# A nanobody interface on a Phytophthora DUF6818 protein

A glutamate projects from a helix of the target, its charged tip beside a patch of nonpolar side chains. The target is a DUF6818 domain-containing protein from Phytophthora, and the binder is a nanobody with three recognition loops, CDR1 to CDR3. All structures and binding effects here are computed, not measured.

Target sequence: MVQRGRRAGYHNYSVNEQMLLCTVAAEVKPLGRNMWEEVALEYNSRRGRSWLERDYDSLRRKFRNLYGKTKPTGNNDGFPPKLRPIALAHEVQYAIEMKGGAHVA

Starting nanobody: QVQLVESGGGLVQAGGSLRLSCAASGSISSISIMGWYRQAPGKERELVAAILFLGTTNYADSVKGRFTISRDNAKNTVYLQMNSLKPEDTAVYYCNFQDLLPDPPSGKTYDYWGKGTPVTVSS

Computed backbone of the complex, before any changes:
């Protein structure tokens, strides 16, 4: 029996994995499935040697999970390492949306 | 390798304003946190303000409403507009640049600091 959707490619992401994902997404600014495959190629070429290889669907879903969290407004400590992926995902998503709007215009 | 050059510090009377600038040069990633920290004599260095590459900001409670951080990504420069200055703001102000592109073999990010620019607010 094949488990549908949610569990395919889902594994816990470390903070460093989340940071690399957001960094690559910021560089690629993916506007659809084919560009998420480009994110996966770049992510896996740059991942730590002990890190799990991630397919495009796992990376895209993790990115959307980060973006779906409340945008950090910070505190007296600035952007603690644990909150940086969430803050970065929000900025990256905004940049992706601006890129898509520029193509339409 | 990133080099940071700060400017804009000096002596100002309470209630006055100063604008600090910090230009980053070298091999620069746009994916960064830039910020300002300060250290008064005998105290620990503390955050003043930080800004992500598209403008998400964070401020220390002690400066909210008085200080504004901004950045110009085309010039790789971060600014701190300091209004309604108080004697308690007297400190050396340090520019900070955090390169968020991890080193894939180690997973590390890199932290760069300026030399500091002194700000004195007289009563």
């Amino acid at each position: 029996m094949v488990q549908r959707g949610r569990r395919a490619g889902y594994h816990n992401y470390s903070v460093n994995e989340q940071m690399l994902l957001c960094t690559v997404a910021a560089e690629v600014k993916p506007l659809g499935r084919n560009m998420w495959e480009e994110v996966a190629l770049e992510y896996n070429s740059r991942r730590g040697r002990s890190w799990l290889e991630r397919d495009y669907d796992s990376l895209r879903r993790k990115f959307r999970n980060l973006y779906g969290k409340t945008k950090p407004t910070g505190n007296n400590d600035g952007f603690p390492p644990k909150l940086r992926p969430i803050a970065l995902a929000h900025e990256v998503q905004y940049a992706i949306e601006m890129k898509g709007g520029a193509h339409v215009a | 390798q990133v080099q940071l050059v700060e400017s804009g510090g000096g002596l100002v009377q309470a209630g006055g304003s100063l604008r600090l600038s910090c230009a980053a040069s070298g091999s620069i990633s746009s994916i960064s946190i830039m910020g300002w920290y300060r250290q008064a004599p005998g105290k620990e260095r503390e955050l003043v303000a930080a800004i992500l590459f598209l403008g998400t900001t964070n401020y220390a409670d002690s400066v909210k409403g008085r200080f504004t951080i901004s950045r110009d990504n085309a010039k790789n420069t971060v600014y701190l507009q300091m209004n309604s200055l108080k004697p308690e703001d007297t400190a050396v102000y340090y520019c900070n640049f955090q390169d968020l592109l991890p080193d894939p073999p180690s997973g590390k990010t890199y932290d760069y600091w300026g030399k500091g620019t002194p700000v004195t607010v007289s009563s």

Numbering is sequential along each chain, not by an antibody scheme. Initially, CDR2 hydrogen-bonds to that glutamate, target E91, and covers target F79, while CDR1 and CDR3 meet target R84. Each step makes replacements in the template, the best binder so far.

## CDR1, CDR2 and the glutamate helix

Binder I31 touches target L88, I51 grazes target F79, and the L54 and G55 backbones bond to target E91. True or false: I31F/I51R/L54I/G55P strengthens binding?

False; predicted binding weakens, and no reliable pose emerges. Proline lacks a backbone NH, so P55 may forfeit a bond to target E91, though the other replacements could contribute.

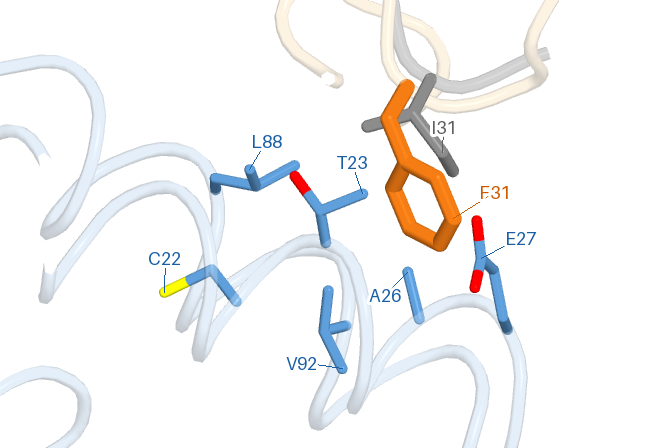
I31F overlaid on the template pose near target T23, A26 and L88, with the old side chain gray, the new orange and target residues blue. Each close-up shows one of several predicted models, with close polar atoms joined by dashes; the discussion ignores those that don't recur across predictions.

Binder I33 and L52 both rest on target F79, while P104 skims target R46. How does I33G/L52I/P104L affect recognition?

Predicted recognition suffers badly, and the binder's placement is uncertain. Deleting one side chain and moving another's branch point plausibly loosens the cover over target F79.

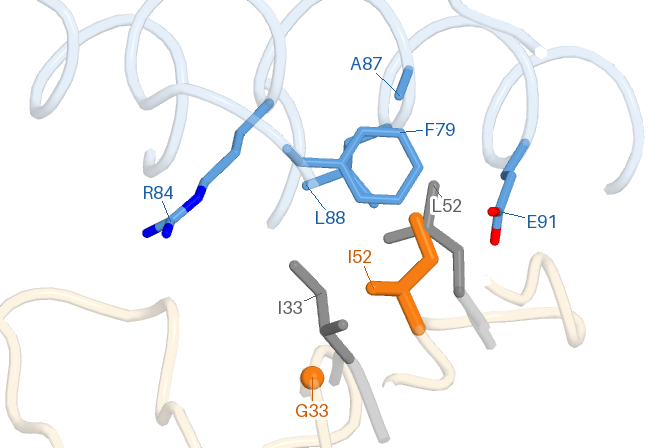
L52I and I33G beside target F79, R84 and E91.

Binder I31 meets target L88, I33 meets target F79 and R84, T56 bonds to target E91, and Y59 brushes target N75. If built, would I31M/I33M/T56N/Y59F beat the template?

Probably not; it is predicted to fall far short, without a dependable pose. Flexible methionines may fit less snugly than isoleucines, and asparagine may not reproduce threonine's hydrogen bonding.

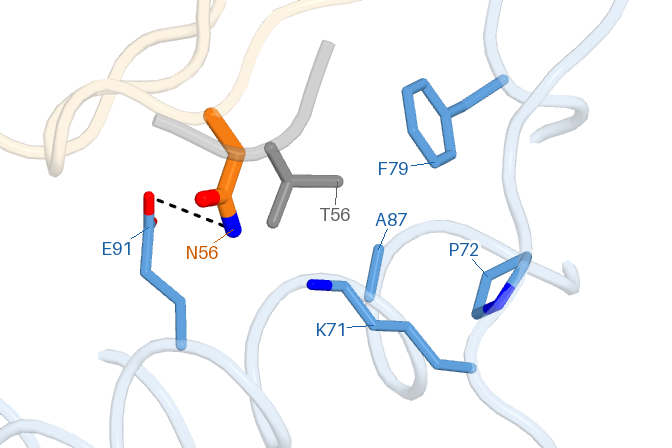
T56N near target K71, F79 and E91.

## The edges of the site

Binder L54 contacts target E91, N58 bonds to the backbone of target T73, N75 and G78, L101 touches target T23, and P105 has no steady partner. Suppose L54D/N58E/L101S/P105S is introduced: what happens?

Binding is expected to weaken sharply. No trustworthy pose results, but the new carboxylates might be repelled by target E91 and D77.

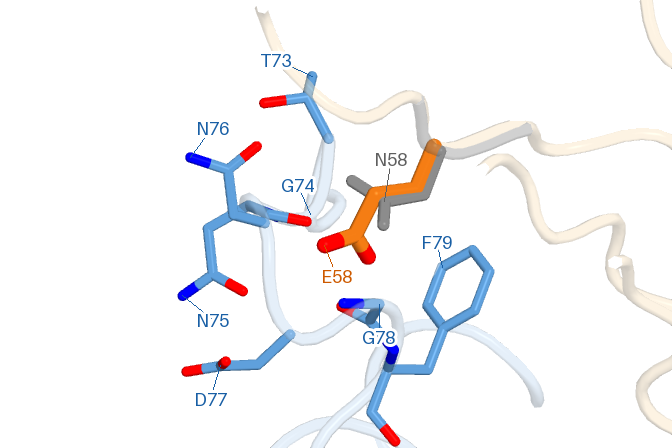
N58E overlaid on the template pose along target T73 to F79.

Binder I33 lies against target F79 and R84, and L101 against target T23; S32 and P105 lack lasting contacts. Might S32I/I33L/L101G/P105R bind more poorly?

Yes, poorer binding is expected. With the pose unresolved, contacts cannot say why, and the starting design remains the template.

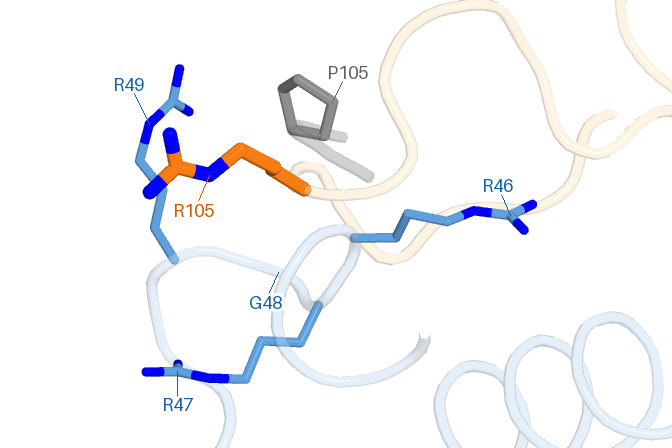
P105R near target R46, R47 and R49.

Binder L101 touches target T23, while P102 and P105 hold nothing steadily. Relative to the template, would L101N/P102F/P105S raise or lower binding?

Raise it, the prediction says, and this variant becomes the template. N101 still touches target T23. F102 settles against target N16, M19, L20 and W51, its backbone bonding to target T23, and binder P104 also reaches target W51. S105 stays free. Burying an aromatic ring in this largely nonpolar patch probably helps, although this step does not isolate it.

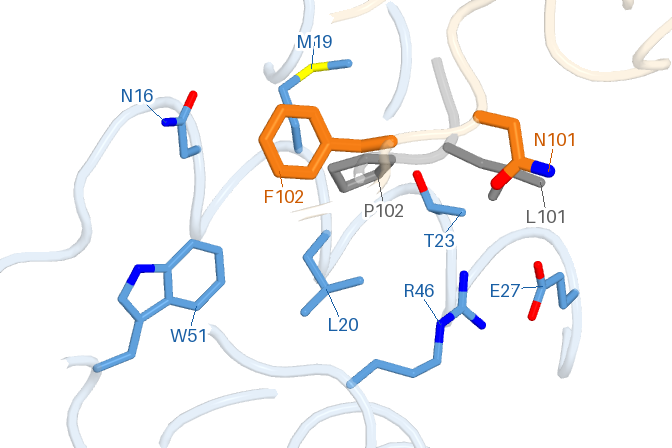
P102F and L101N with target M19, L20, T23 and W51.

Binder I31 now contacts target T23, A26 and L88; L52 covers target F79, A87 and E91; L100 meets target M19 and L88; and T109 grazes target R84. True or false: I31F/L52S/L100I/T109G strengthens binding?

False; computed binding is much weaker, with no settled pose. Small, polar serine may leave a gap where L52 covers nonpolar surface.

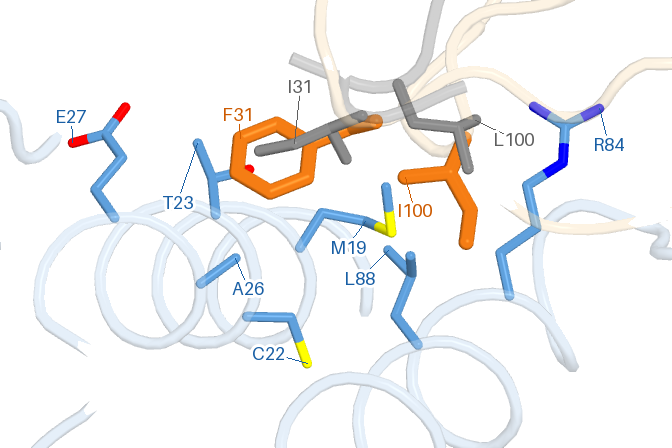
L100I and I31F overlaid on the template pose near target M19, T23 and L88.

Binder I31 has those same partners and S32 has none. N58 bonds to the backbone of target G74, N75 and G78, and P104 touches target L20, R47 and W51. What does I31Y/S32N/N58G/P104D do to recognition?

Predicted recognition improves, and all four replacements enter the template. Y31 lies on target T23 and E27, N32 stays free, G58 skims target D77 to F79, and D104 grazes target R49. The pose shifts: binder F53 gains target A26 and V92, and binder I33 trades target F79 for L88. Better seating against the helices may outweigh the lost N58 bonds, but no single replacement can be credited.

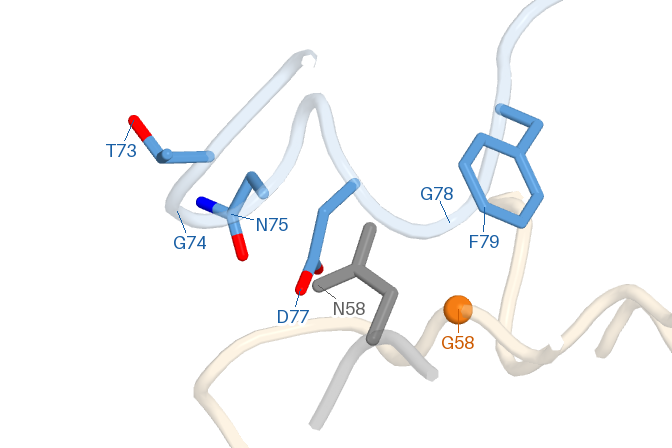
N58G beside target G74, N75, G78 and F79.

## The centre of the interface

Binder L52, F53 and L54 together cover target A26, F79, A87, L88, E91 and V92, while S105 shares a backbone bond with target R49. Would L52D/F53S/L54S/S105T, once built, outdo the template?

Probably not; modelled binding drops steeply and no clear pose remains. Three polar side chains would presumably strip away the central hydrophobic contact, with aspartate also placing like charge near target E91.

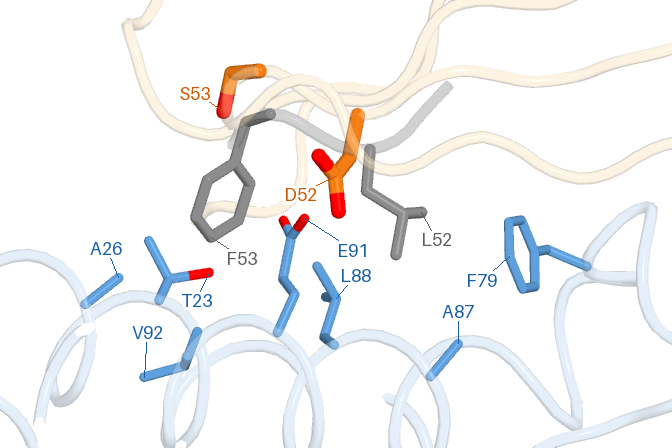
L52D and F53S overlaid on the template pose near target F79, L88, E91 and V92.

Binder T56 bonds to target E91, T57 brushes target F79, and Q98 bonds to target R84. Suppose T56N/T57Q/Q98F is introduced: how does binding respond?

It is predicted to weaken greatly, leaving the pose in doubt. Phenylalanine cannot supply glutamine's hydrogen bond, and asparagine may again suit target E91 less well than threonine.

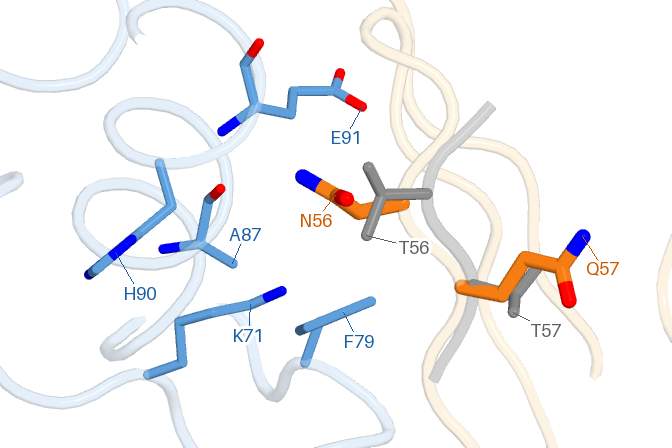
T56N and T57Q overlaid on the template pose near target F79 and E91.

Binder Y31 rests on target T23 and E27, and L100 on target M19. G55 grazes target E91, and G107 target N16, G48 and W51. Might Y31S/G55E/L100Q/G107P bind less well?

Yes, far poorer binding is expected. Without a credible pose, lost nonpolar contact and an acid beside target E91 are only possible causes.

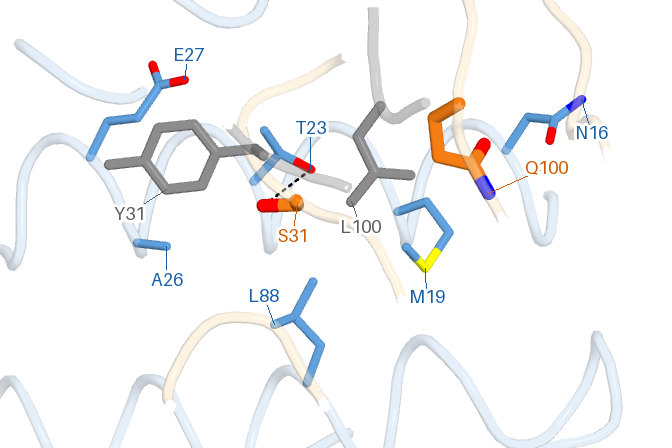
Y31S and L100Q with target M19, T23 and E27.

Binder L52 and F53 flank target L88, D104 skims target R49, and G107 lightly meets target N16, G48 and W51. Would L52R/F53L/D104N/G107L raise or lower binding against the template?

Lower it considerably, by prediction, with no convincing placement. Arginine is probably too long and polar for the space L52 fills, and leucine offers less surface than the F53 ring.

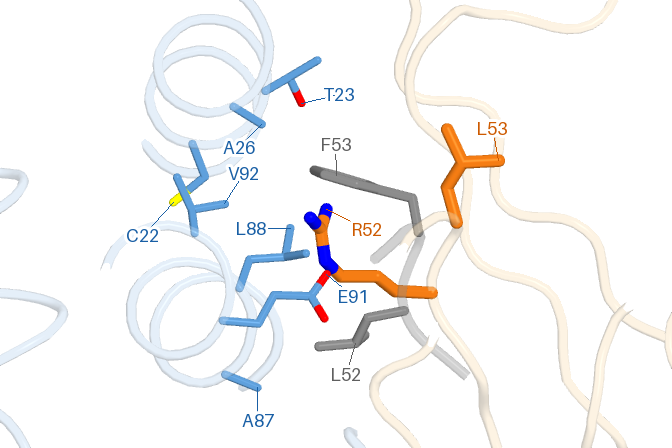
L52R and F53L overlaid on the template pose near target A26, L88 and V92.

Binder L100 sits on target M19, while T57 and K108 brush target F79 and N16, respectively. True or false: T57L/L100R/K108S strengthens binding?

False; predicted binding is far weaker and the pose is undetermined. Arginine may fit poorly against nonpolar target M19 and near positively charged target R84.

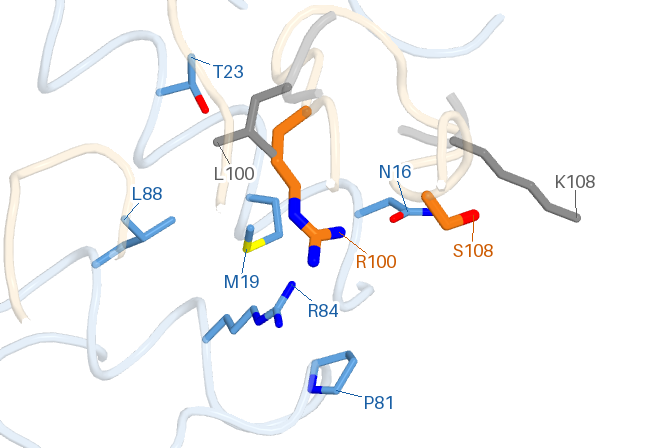
L100R and K108S overlaid on the template pose near target N16, M19 and R84.

## CDR3 and the tryptophan patch

Binder L52 spans target F79, A87, L88 and E91, and F102 spans target M19, L20 and W51. G55 grazes target E91, and T109 target N16. How does recognition fare with L52A/G55M/F102M/T109L?

Computed recognition suffers heavily, and the binder cannot be placed reliably. Trimming the leucine and removing the ring may loosen two hydrophobic anchors at once.

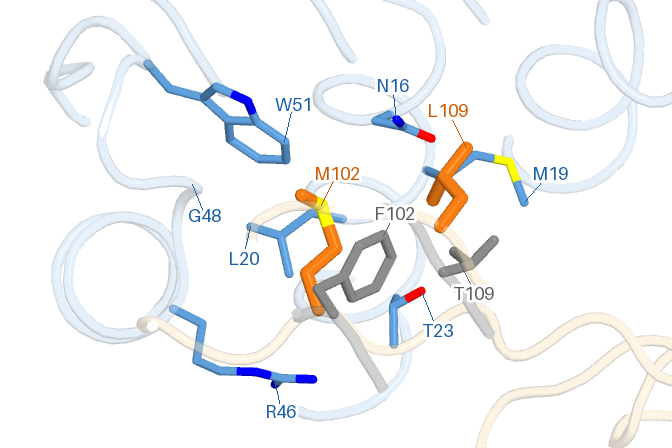
F102M and T109L overlaid on the template pose near target N16, M19 and W51.

Binder F102 occupies that same patch, G58 skims target D77 to F79, and T109 brushes target N16. Assuming G58D/F102P/T109L is built, would it beat the template?

Probably not; it is predicted to trail far behind. In a shifted pose, D58 bonds to the target G74 backbone and L109 reaches target M19, but P102 has no steady partner and binder I33 leaves target R84 and L88. The additions apparently cannot offset those losses.

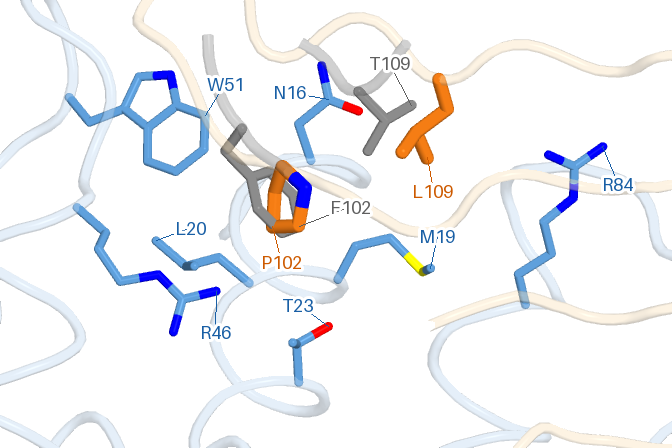
F102P and T109L with target M19, L20 and W51.

Binder Y31 touches target T23 and E27, F102 covers target M19, L20 and W51, S106 is free, and K108 grazes target N16. Suppose Y31H/F102Y/S106G/K108S is introduced: what follows?

Modelled binding falls sharply, and the pose moves. H31 loses steady contact. Y102 touches target L20 and T23 and bonds to target R46, but leaves target M19 and W51. Its hydroxyl may draw the ring toward a polar partner, though losing Y31 could matter as much.

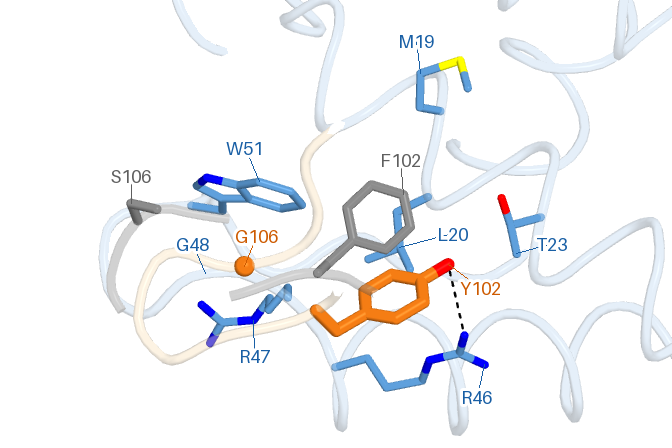
F102Y and S106G near target L20, T23, R46 and W51.

With binder F102 on that patch, G55 skimming target E91, D104 skimming target R49 and S106 unengaged, might G55S/F102L/D104R/S106A bind more poorly?

Yes, weaker binding is expected. The S55 backbone bonds to target E91, and R104 to the backbone of target S45, R47 and R49. However, L102 touches target R47 and W51 while leaving target M19 and L20, and binder S105 loses its bond. Extra hydrogen bonds seem not to repay the lost packing.

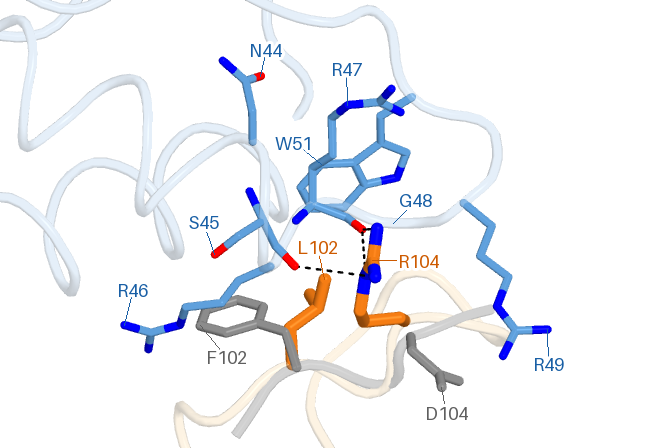
F102L and D104R beside target S45, R47, R49 and W51.

## CDR2 and the neighbouring target loop

Binder I33 presses on target R84 and L88, G55 and T57 graze target E91 and F79, and Y59 shares a backbone bond with target D77. Compared with the template, would I33L/G55L/T57P/Y59F raise or lower binding?

Lower it greatly, according to the prediction, which yields no firm pose. Losing a flexible glycine and adding proline may distort CDR2, and leucine may not match the shape of I33.

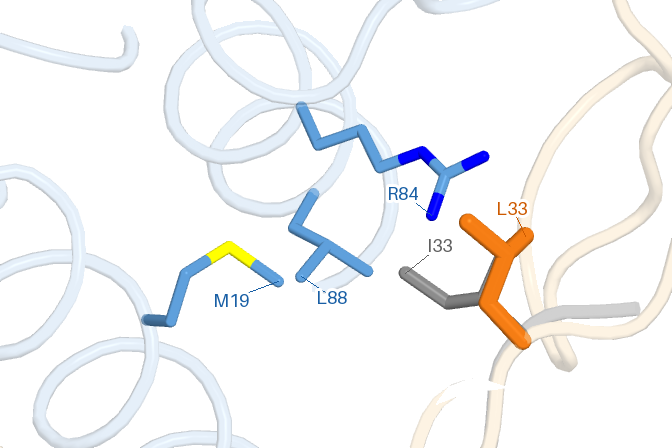
I33L overlaid on the template pose near target M19, R84 and L88.

Binder G55 brushes target E91, G58 skims target D77 to F79, and S105 bonds to the target R49 backbone. True or false: G55T/G58N/S105R strengthens binding?

False; predicted binding is much weaker. T55 bonds to target E91 and N58 to the backbone of target N75 and G78, but R105 has no steady contact. Binder I33 loses target L88, and binder K64 loses its salt bridge to target D77. The glycines may permit a better overall fit, or the target's nearby arginines may repel R105.

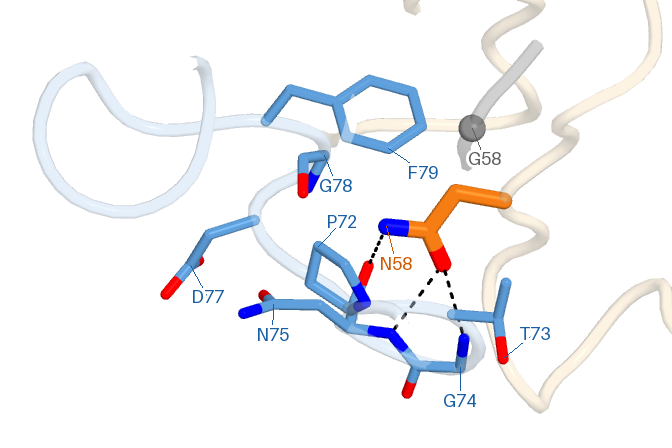
G58N beside target G74, N75, D77 and G78.

## What this target wants

The best design combines L101N/P102F/P105S with I31Y/S32N/N58G/P104D. It is predicted to bind far better than the start, with moderate confidence in its interface.

Final nanobody: QVQLVESGGGLVQAGGSLRLSCAASGSISSYNIMGWYRQAPGKERELVAAILFLGTTGYADSVKGRFTISRDNAKNTVYLQMNSLKPEDTAVYYCNFQDLNFDDSSGKTYDYWGKGTPVTVSS

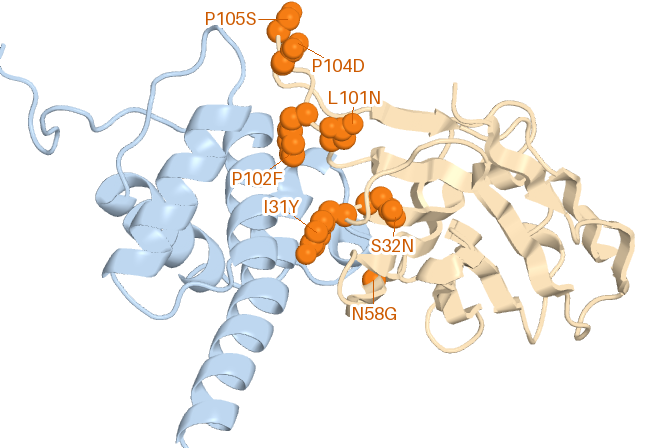
The final complex, with the target pale blue, the binder pale orange and side chains that differ from the start as orange spheres.

The predictions favor a hydrophobic centre, with binder I33, L52, F53 and L54 around target F79, L88 and V92. They also favor phenylalanine at binder 102 against target M19, L20 and W51, leucine at 100 on target M19, and tyrosine at 31 over target T23 and E27. Hydrogen bonds frame this surface: binder T56 and the L54 backbone to target E91, Q98 to target R84, and the S105 backbone to target R49. Glycine appears to suit binder 55 and 58.

Because replacements come in groups, these preferences are inferences. The predictions argue against small or charged residues at binder 52, polar ones at 100, acids near target E91, and giving up nonpolar packing for extra hydrogen bonds.